Nanobody recognition of a tRNA adenosine deaminase-associated protein

The surface covered by this nanobody consisted of two helices and neighbouring loops on a tRNA adenosine deaminase-associated protein from Actinomycetota. It was largely acidic, with a strip of hydrophobic side chains among the charges. All structures were computed, and each effect on binding was judged from a model's assessment of the interface rather than measured.

Target sequence: MSVDFGLIAWHEDGRWDAAQILTTRDIGAVMDSLKAQQTNGGAIALIAIEDEFVIIARSLGGSMQMMISDVTYAIDYEVAADLVEVLDLEFPEEDDESQPGGDLDLLNDLGVSEMELLSILDDTELYPDEQLEAIANRLGFGEQFNQVIESN

Starting nanobody, numbered sequentially along the chain: QVQLVETGGGLVQPGGSLRLSCTASGFTFNRGIMYWVRQAPGKGLEWLSGITSRITPLSYARSVKGRFTISRDNAKNTLYLQMNSLQPDDTAVYFCVKLVLDVDTYDFIEYWGQGTQVTVSS

Modelled complex:
């Protein structure tokens, strides 16, 4: 019933553009898509895995930063397990509490502080795609985000 | 209608301990991230630590790591900060803060307590 959603956004010449990405379950493919955007402002991937969790990745100046909204999904989801390994995080145990992992400050310089990001992702009244919509609006590409959703 | 009230501040000798409490009313306490910040005399705000609605502590500021412990009791609508091994540099007003997203506007609303004074002095 639930489907994944994936979007890559990039900023160049004072404007945001965005496009859908379809390979949401392959971290290597997500990283390749980000690197392909080779812009001065870098690129951001916003990924919702079903109605369960969020992955955010950012490429800027040859650096790659990534985060996952809840590391405990590594127990059940291969994409989450792969990301936990790439980020060199401790693998979760079944009785661990939900908690974010990775580069949680990856959007700070764009005006979304770590605390703001985590406040959105901790809000259980929002589905993952609604969390990503809020993030896109805070970053300034909410319209582009909505255009991608409407095209699908 | 939203109120955050800090208690537990006071005067303490170096090496002592205090436990700050922040009681919330007027909203669902178990939604959103809460955190502690402090402001020492003549300085800006210093974020200390936050805690998720699922009671997971976030990282601690380097200045307090290993000495302070954040915790949260959702049944009592209360956020805590256990402060051990206090030093004169910990003298500050301590605020609890709740950050809430307005889903209609995508603006954040910060709810602040009044602050509680902690003074560490011989």
């Amino acid at each position: 019933m639930s489907v994944d959603f994936g979007l890559i956004a990039w900023h160049e010449d004072g404007r945001w553009d965005a496009a859908q990405i379809l390979t949401t379950r392959d971290i290597g493919a997500v990283m390749d898509s980000l690197k392909a955007q080779q812009t001065n402002g870098g690129a951001i991937a916003l990924i919702a895995i079903e109605d369960e969790f969020v992955i955010i990745a950012r490429s800027l100046g040859g650096s790659m930063q990534m985060m996952i909204s809840d590391v405990t999904y590594a127990i059940d989801y291969e994409v989450a397990a792969d990301l936990v390994e790439v980020l060199d995080l401790e693998f979760p145990e079944e009785d661990d509490e939900s908690q974010p992992g990775g580069d949680l400050d990856l959007l700070n310089d764009l005006g979304v502080s770590e605390m703001e990001l985590l406040s959105i992702l901790d809000d259980t009244e929002l589905y993952p795609d609604e969390q990503l919509e809020a993030i896109a609006n805070r970053l300034g590409f909410g319209e582009q985000f909505n255009q991608v959703i409407e095209s699908n | 209608q939203v109120q955050l009230v800090e208690t537990g501040g006071g005067l303490v000798q170096p090496g002592g301990s205090l436990r700050l409490s922040c009681t919330a009313s007027g909203f669902t306490f178990n939604r959103g991230i809460m955190y502690w910040v402090r402001q020492a005399p003549g300085k800006g705000l210093e974020w200390l630590s936050g805690i998720t609605s699922r009671i997971t502590p976030l990282s601690y500021a380097r200045s307090v790591k290993g000495r302070f412990t954040i915790s949260r009791d959702n049944a009592k609508n209360t956020l805590y900060l256990q402060m051990n091994s206090l030093q004169p540099d910990d003298t500050a007003v301590y605020f609890c803060v709740k950050l809430v997203l307005d889903v209609d506007t995508y603006d954040f609303i910060e709810y602040w307590g009044q602050g509680t004074q902690v003074t560490v002095s011989s």

Initially, binder Ile33, Tyr35, Trp47, Leu58 and Leu99 surrounded target Met115. Binder Ser53 hydrogen-bonded to target Asp122, while the third binding loop, CDR3, reached the helix bearing target Arg138.

The first candidate, T28S/P57T, left predicted binding about the same. Neither position, in CDR1 and CDR2 respectively, touched the target steadily before or after. The starting design remained the current lead.

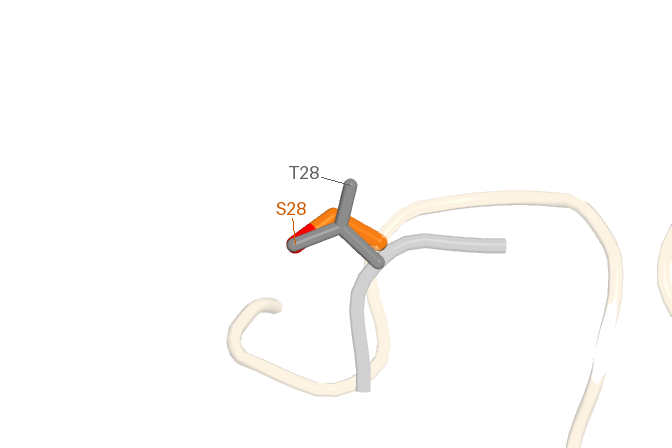
T28S, with no target residue near enough to draw; close-ups show old side chains in gray, new ones in orange and target residues in blue. Each close-up shows one of several predicted models, with close polar atoms joined by dashes; the text goes by what most predictions agree on, which may be fewer bonds.

With N30S/R31N, predicted affinity rose. In CDR1, Arg31 had formed a salt bridge with target Asp123, whereas Asn31 hydrogen-bonded to Asp123 and to the side chain and backbone of target Thr124. A short amide plausibly suited this loop better, although Ser30, which made no steady contact, could also have contributed. Both edits were carried forward.

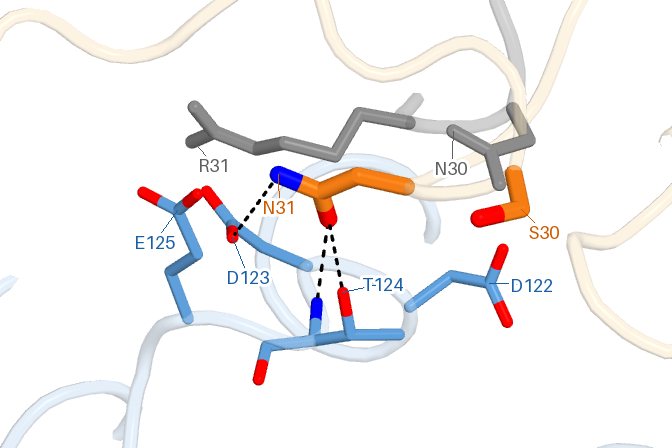
N30S/R31N beside target Asp122, Asp123, Thr124 and Glu125.

I33L/L58Y/F108K made predicted binding far weaker. Binder Ile33 and Leu58 had rested against target Leu118, and binder Phe108 against target Glu116, Ile120 and Arg138. The edited nanobody could not be placed reliably, leaving the cause unresolved, and it was dropped.

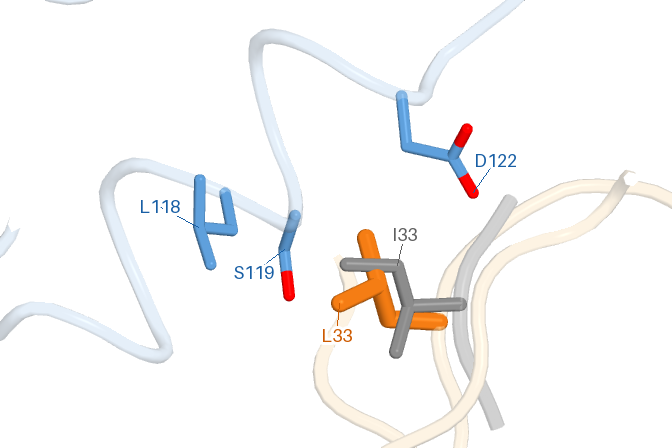
I33L with target Leu118, Ser119 and Asp122.

Predicted affinity fell sharply with T52H/L101F, which was not kept. Both binder positions had only grazed the surface; now His52 met target Leu118 and Asp122, and Phe101 met target Ile120 and Ala134. Binder Ile33 lost its hold on Asp122, suggesting that added bulk displaced a useful neighbour.

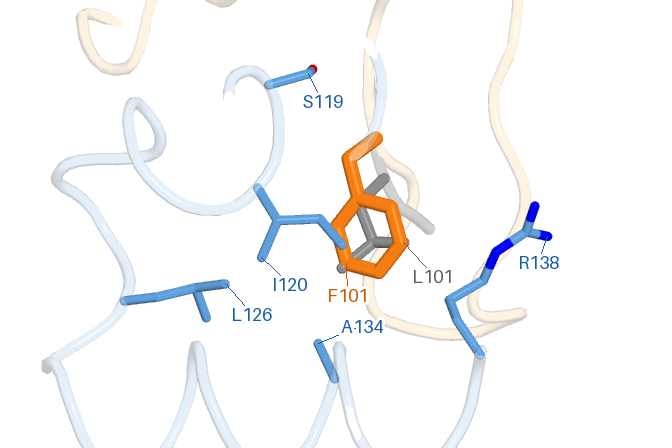
L101F among target Ile120, Leu126 and Ala134.

For N31R/I55G/P57T, predicted binding was weaker. Binder Arg31 exchanged the asparagine's hydrogen bonds for salt bridges to target Asp123 and Glu125, while binder Ile33 lost contact with target Asp122. The edited CDR2 positions made no lasting contact. Charge pairing apparently did not repay the losses, and the current lead stood.

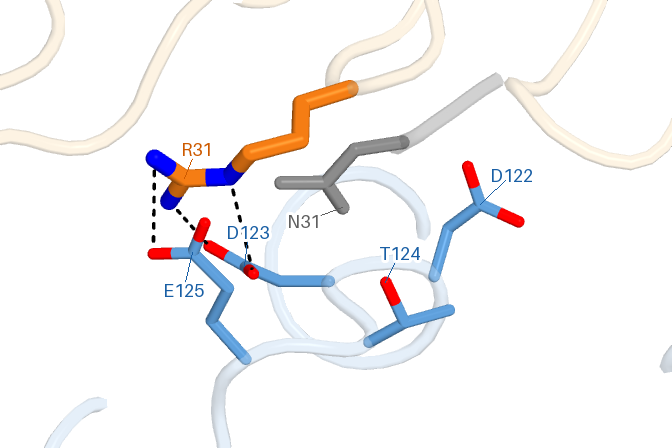
N31R facing target Asp122 through Glu125.

N31R/L99A brought a large decrease in predicted affinity and was discarded. Binder Arg31 merely lay against target Glu125, without the former hydrogen bonds. In CDR3, shortening Leu99 removed its packing with target Met115 and Glu116. Either loss may have mattered.

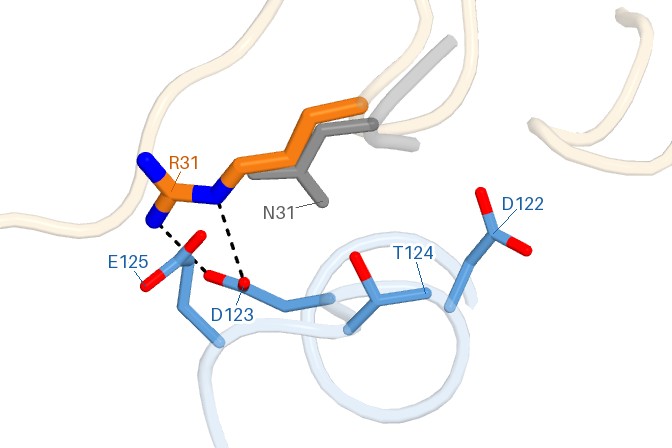
N31R near target Asp123, Thr124 and Glu125.

Predicted binding became stronger with I33V/R54G. Binder Val33 preserved the isoleucine's packing against target Leu118 and Asp122 and its backbone hydrogen bond to Asp122, while Gly54 gave up most of the arginine's contact with target Ser98. The contacts did not explain the gain. This candidate became the current lead.

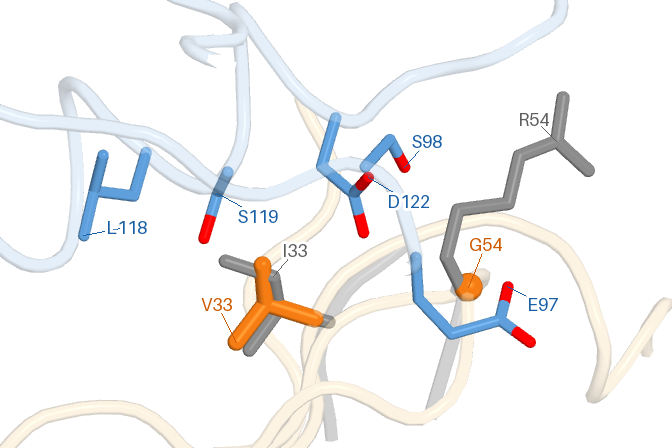
I33V/R54G with target Glu97, Ser98, Leu118 and Asp122.

On introducing T52H/D107W/F108E, predicted affinity fell steeply, and the edits were rejected. No dependable bound arrangement emerged. Tryptophan could not replace the salt bridge from binder Asp107 to target Arg138, and glutamate at binder position 108 might have repelled target Glu116. Crowding by binder His52 was another possibility.

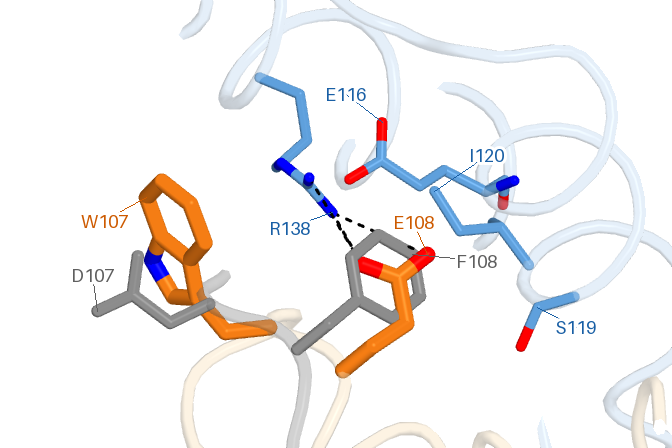
D107W/F108E beside target Glu116, Ile120 and Arg138.

S53Y/L58W gave much weaker predicted binding and was set aside. In CDR2, Tyr53 kept the backbone hydrogen bond to target Asp122 but lost the one made by serine's hydroxyl. Trp58 lay against target Met115 and Leu118 instead of Pro100 and Leu118. Binder Val33 and Tyr35 also lost hydrogen bonds, as though the larger rings had disturbed the fit.

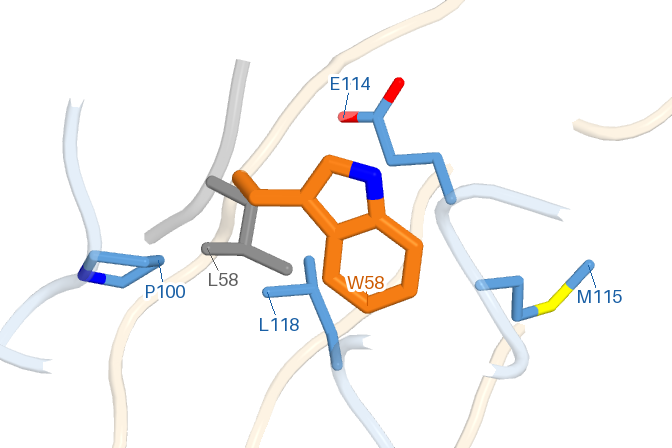
L58W with target Pro100, Met115 and Leu118.

Predicted affinity was essentially unchanged by Y35T/F108R. Binder Thr35 still touched target Met115, without tyrosine's hydrogen bond to its backbone. Binder Arg108 replaced aromatic packing with a salt bridge to target Glu116. Gains and losses may have balanced, and the current lead was retained.

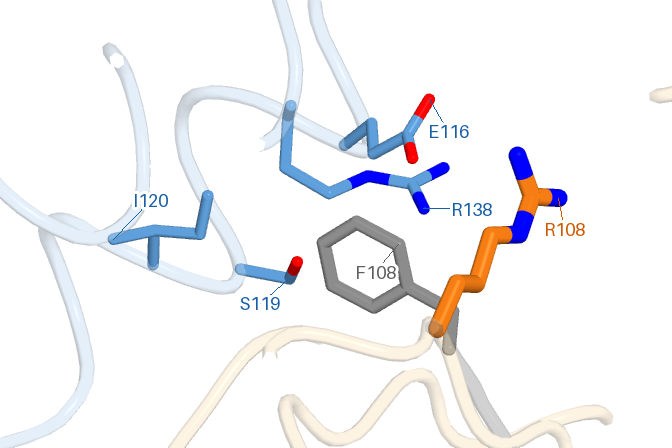
F108R near target Glu116, Ile120 and Arg138.

With Y106P/F108H, predicted binding was far weaker, and neither edit was kept. Binder Tyr106 had hydrogen-bonded to target Glu133 and, through its backbone, to target Arg138, which binder Phe108 also touched. Proline may have distorted CDR3, but the modelled complex was too uncertain to show new contacts.

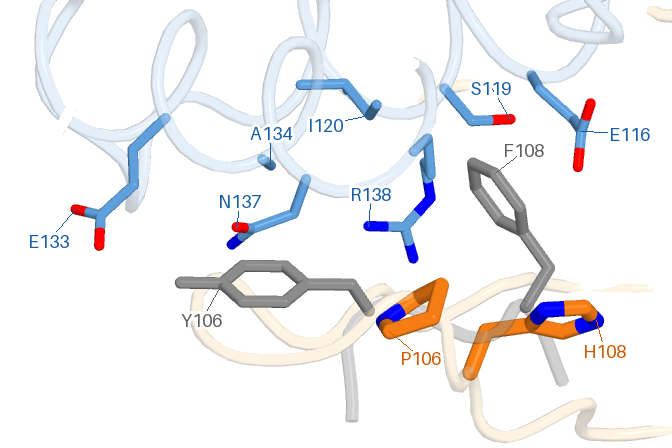
Y106P/F108H with target Glu116, Glu133, Asn137 and Arg138.

G54R/Y106G/F108L held predicted affinity roughly level. Binder Gly106 surrendered the tyrosine's contacts, but Arg54 gained a salt bridge to target Glu97, and Leu108 kept the phenylalanine's packing partners. The tyrosine was thus dispensable in this combination, perhaps through compensation. The current lead did not change.

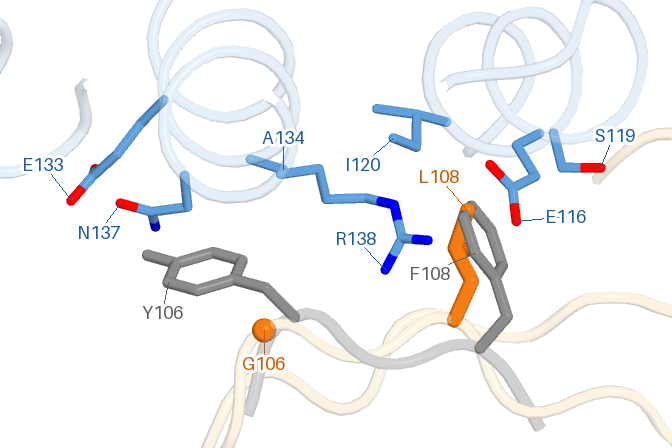
Y106G/F108L with target Glu116, Ile120, Glu133 and Arg138.

Predicted affinity decreased greatly with V33R/T52R. Both binder arginines formed salt bridges to target Asp122, but the hydrogen bonds to it from binder Ser53 and the backbone of position 33 disappeared. This carboxylate seemed to prefer compact partners to long cationic ones. The candidate was dropped.

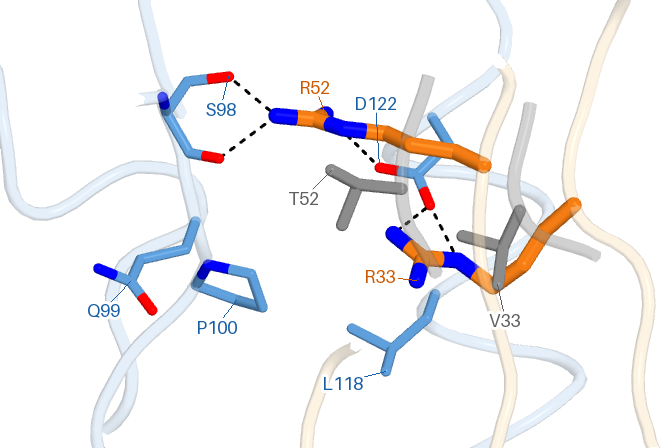
V33R/T52R around target Ser98, Leu118 and Asp122.

G54R/D107E/F108L increased predicted affinity. Restored binder Arg54 paired with target Glu97, while Glu107 lost the aspartate's salt bridge to target Arg138. Binder Leu108 covered target Glu116 and Ile120 but no longer Arg138, and binder Leu99 and Leu101 gained packing against target Ser119 and Ala134, respectively. CDR3 may have settled more snugly, though no single edit could be credited. All three entered the current lead.

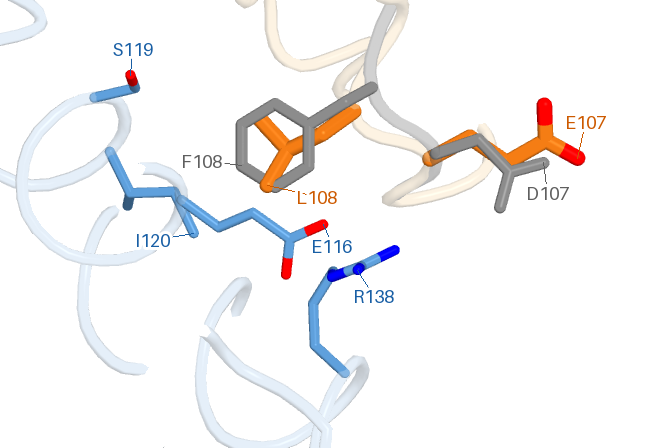
D107E/F108L beside target Glu116, Ile120 and Arg138.

After V33A/T56V, predicted binding was much as before. Binder Ala33 lost contact with target Leu118 but kept its backbone bond to target Asp122. Binder Val56 still touched target Gln99 without threonine's hydrogen bond to the target's Ser98 backbone. These losses appeared tolerable, but the edits were not adopted.

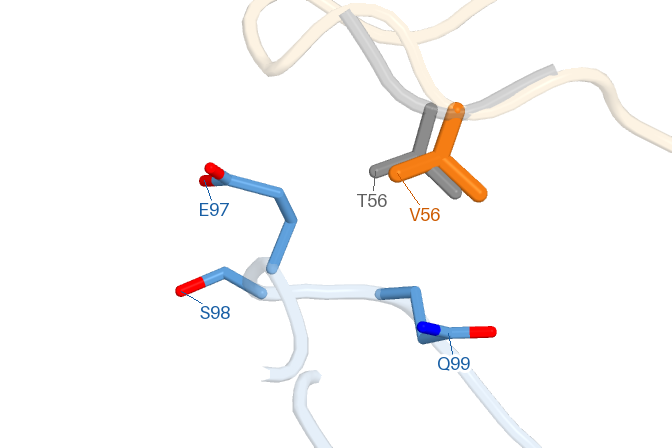
T56V along target Glu97, Ser98 and Gln99.

G32K/Y106N caused a large fall in predicted affinity and was not retained. Where glycine had scarcely reached the target, binder Lys32 formed salt bridges with target Asp123 and Glu125, while neighbouring Asn31 lost hydrogen bonds. Binder Asn106 kept only the contact with target Asn137. Since glycine had been tolerated at position 106, disruption of CDR1 was a plausible but unisolated cause.

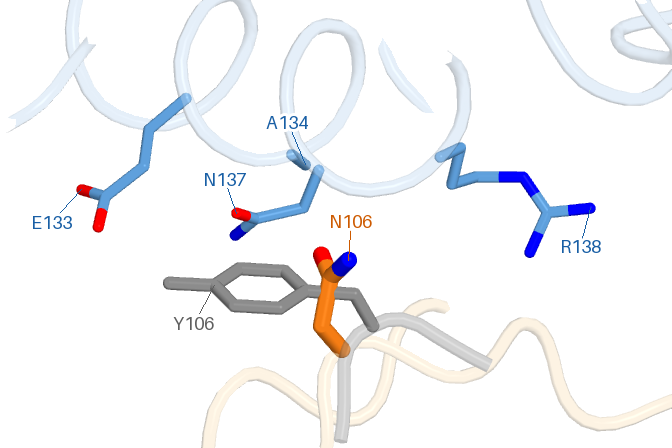
Y106N against target Glu133, Ala134, Asn137 and Arg138.

The best design overall carried N30S/R31N/I33V/D107E/F108L. Its interface was modelled with confidence, and its predicted binding was far stronger than that of the starting nanobody.

Final sequence: QVQLVETGGGLVQPGGSLRLSCTASGFTFSNGVMYWVRQAPGKGLEWLSGITSRITPLSYARSVKGRFTISRDNAKNTLYLQMNSLQPDDTAVYFCVKLVLDVDTYELIEYWGQGTQVTVSS

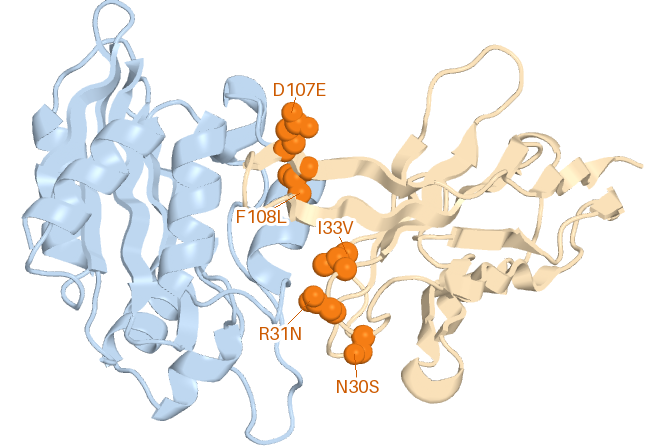
The final complex, with the target pale blue, the binder pale orange and side chains that differ from the start as orange spheres.

For this target, the predictions favored compact hydrogen-bonding partners for target Asp122 through Thr124: binder Asn31, Ser53 and the backbone of a small hydrophobic residue at position 33. The best design covered target Met115, Leu118 and Ile120 with binder Tyr35, Trp47, Leu58, Leu99 and Leu108. At the edges, binder Arg54 met target Glu97 and binder Tyr106 met target Glu133, although neither was indispensable.

Because edits always came in groups, the warnings applied to combinations. The predictions disfavored those that put bulky residues at binder positions 52 or 53, shortened Leu99, placed proline at 106, or introduced long positive side chains at 31 through 33. Even on this acidic surface, they favored preserving close hydrogen bonds over adding salt bridges at their expense.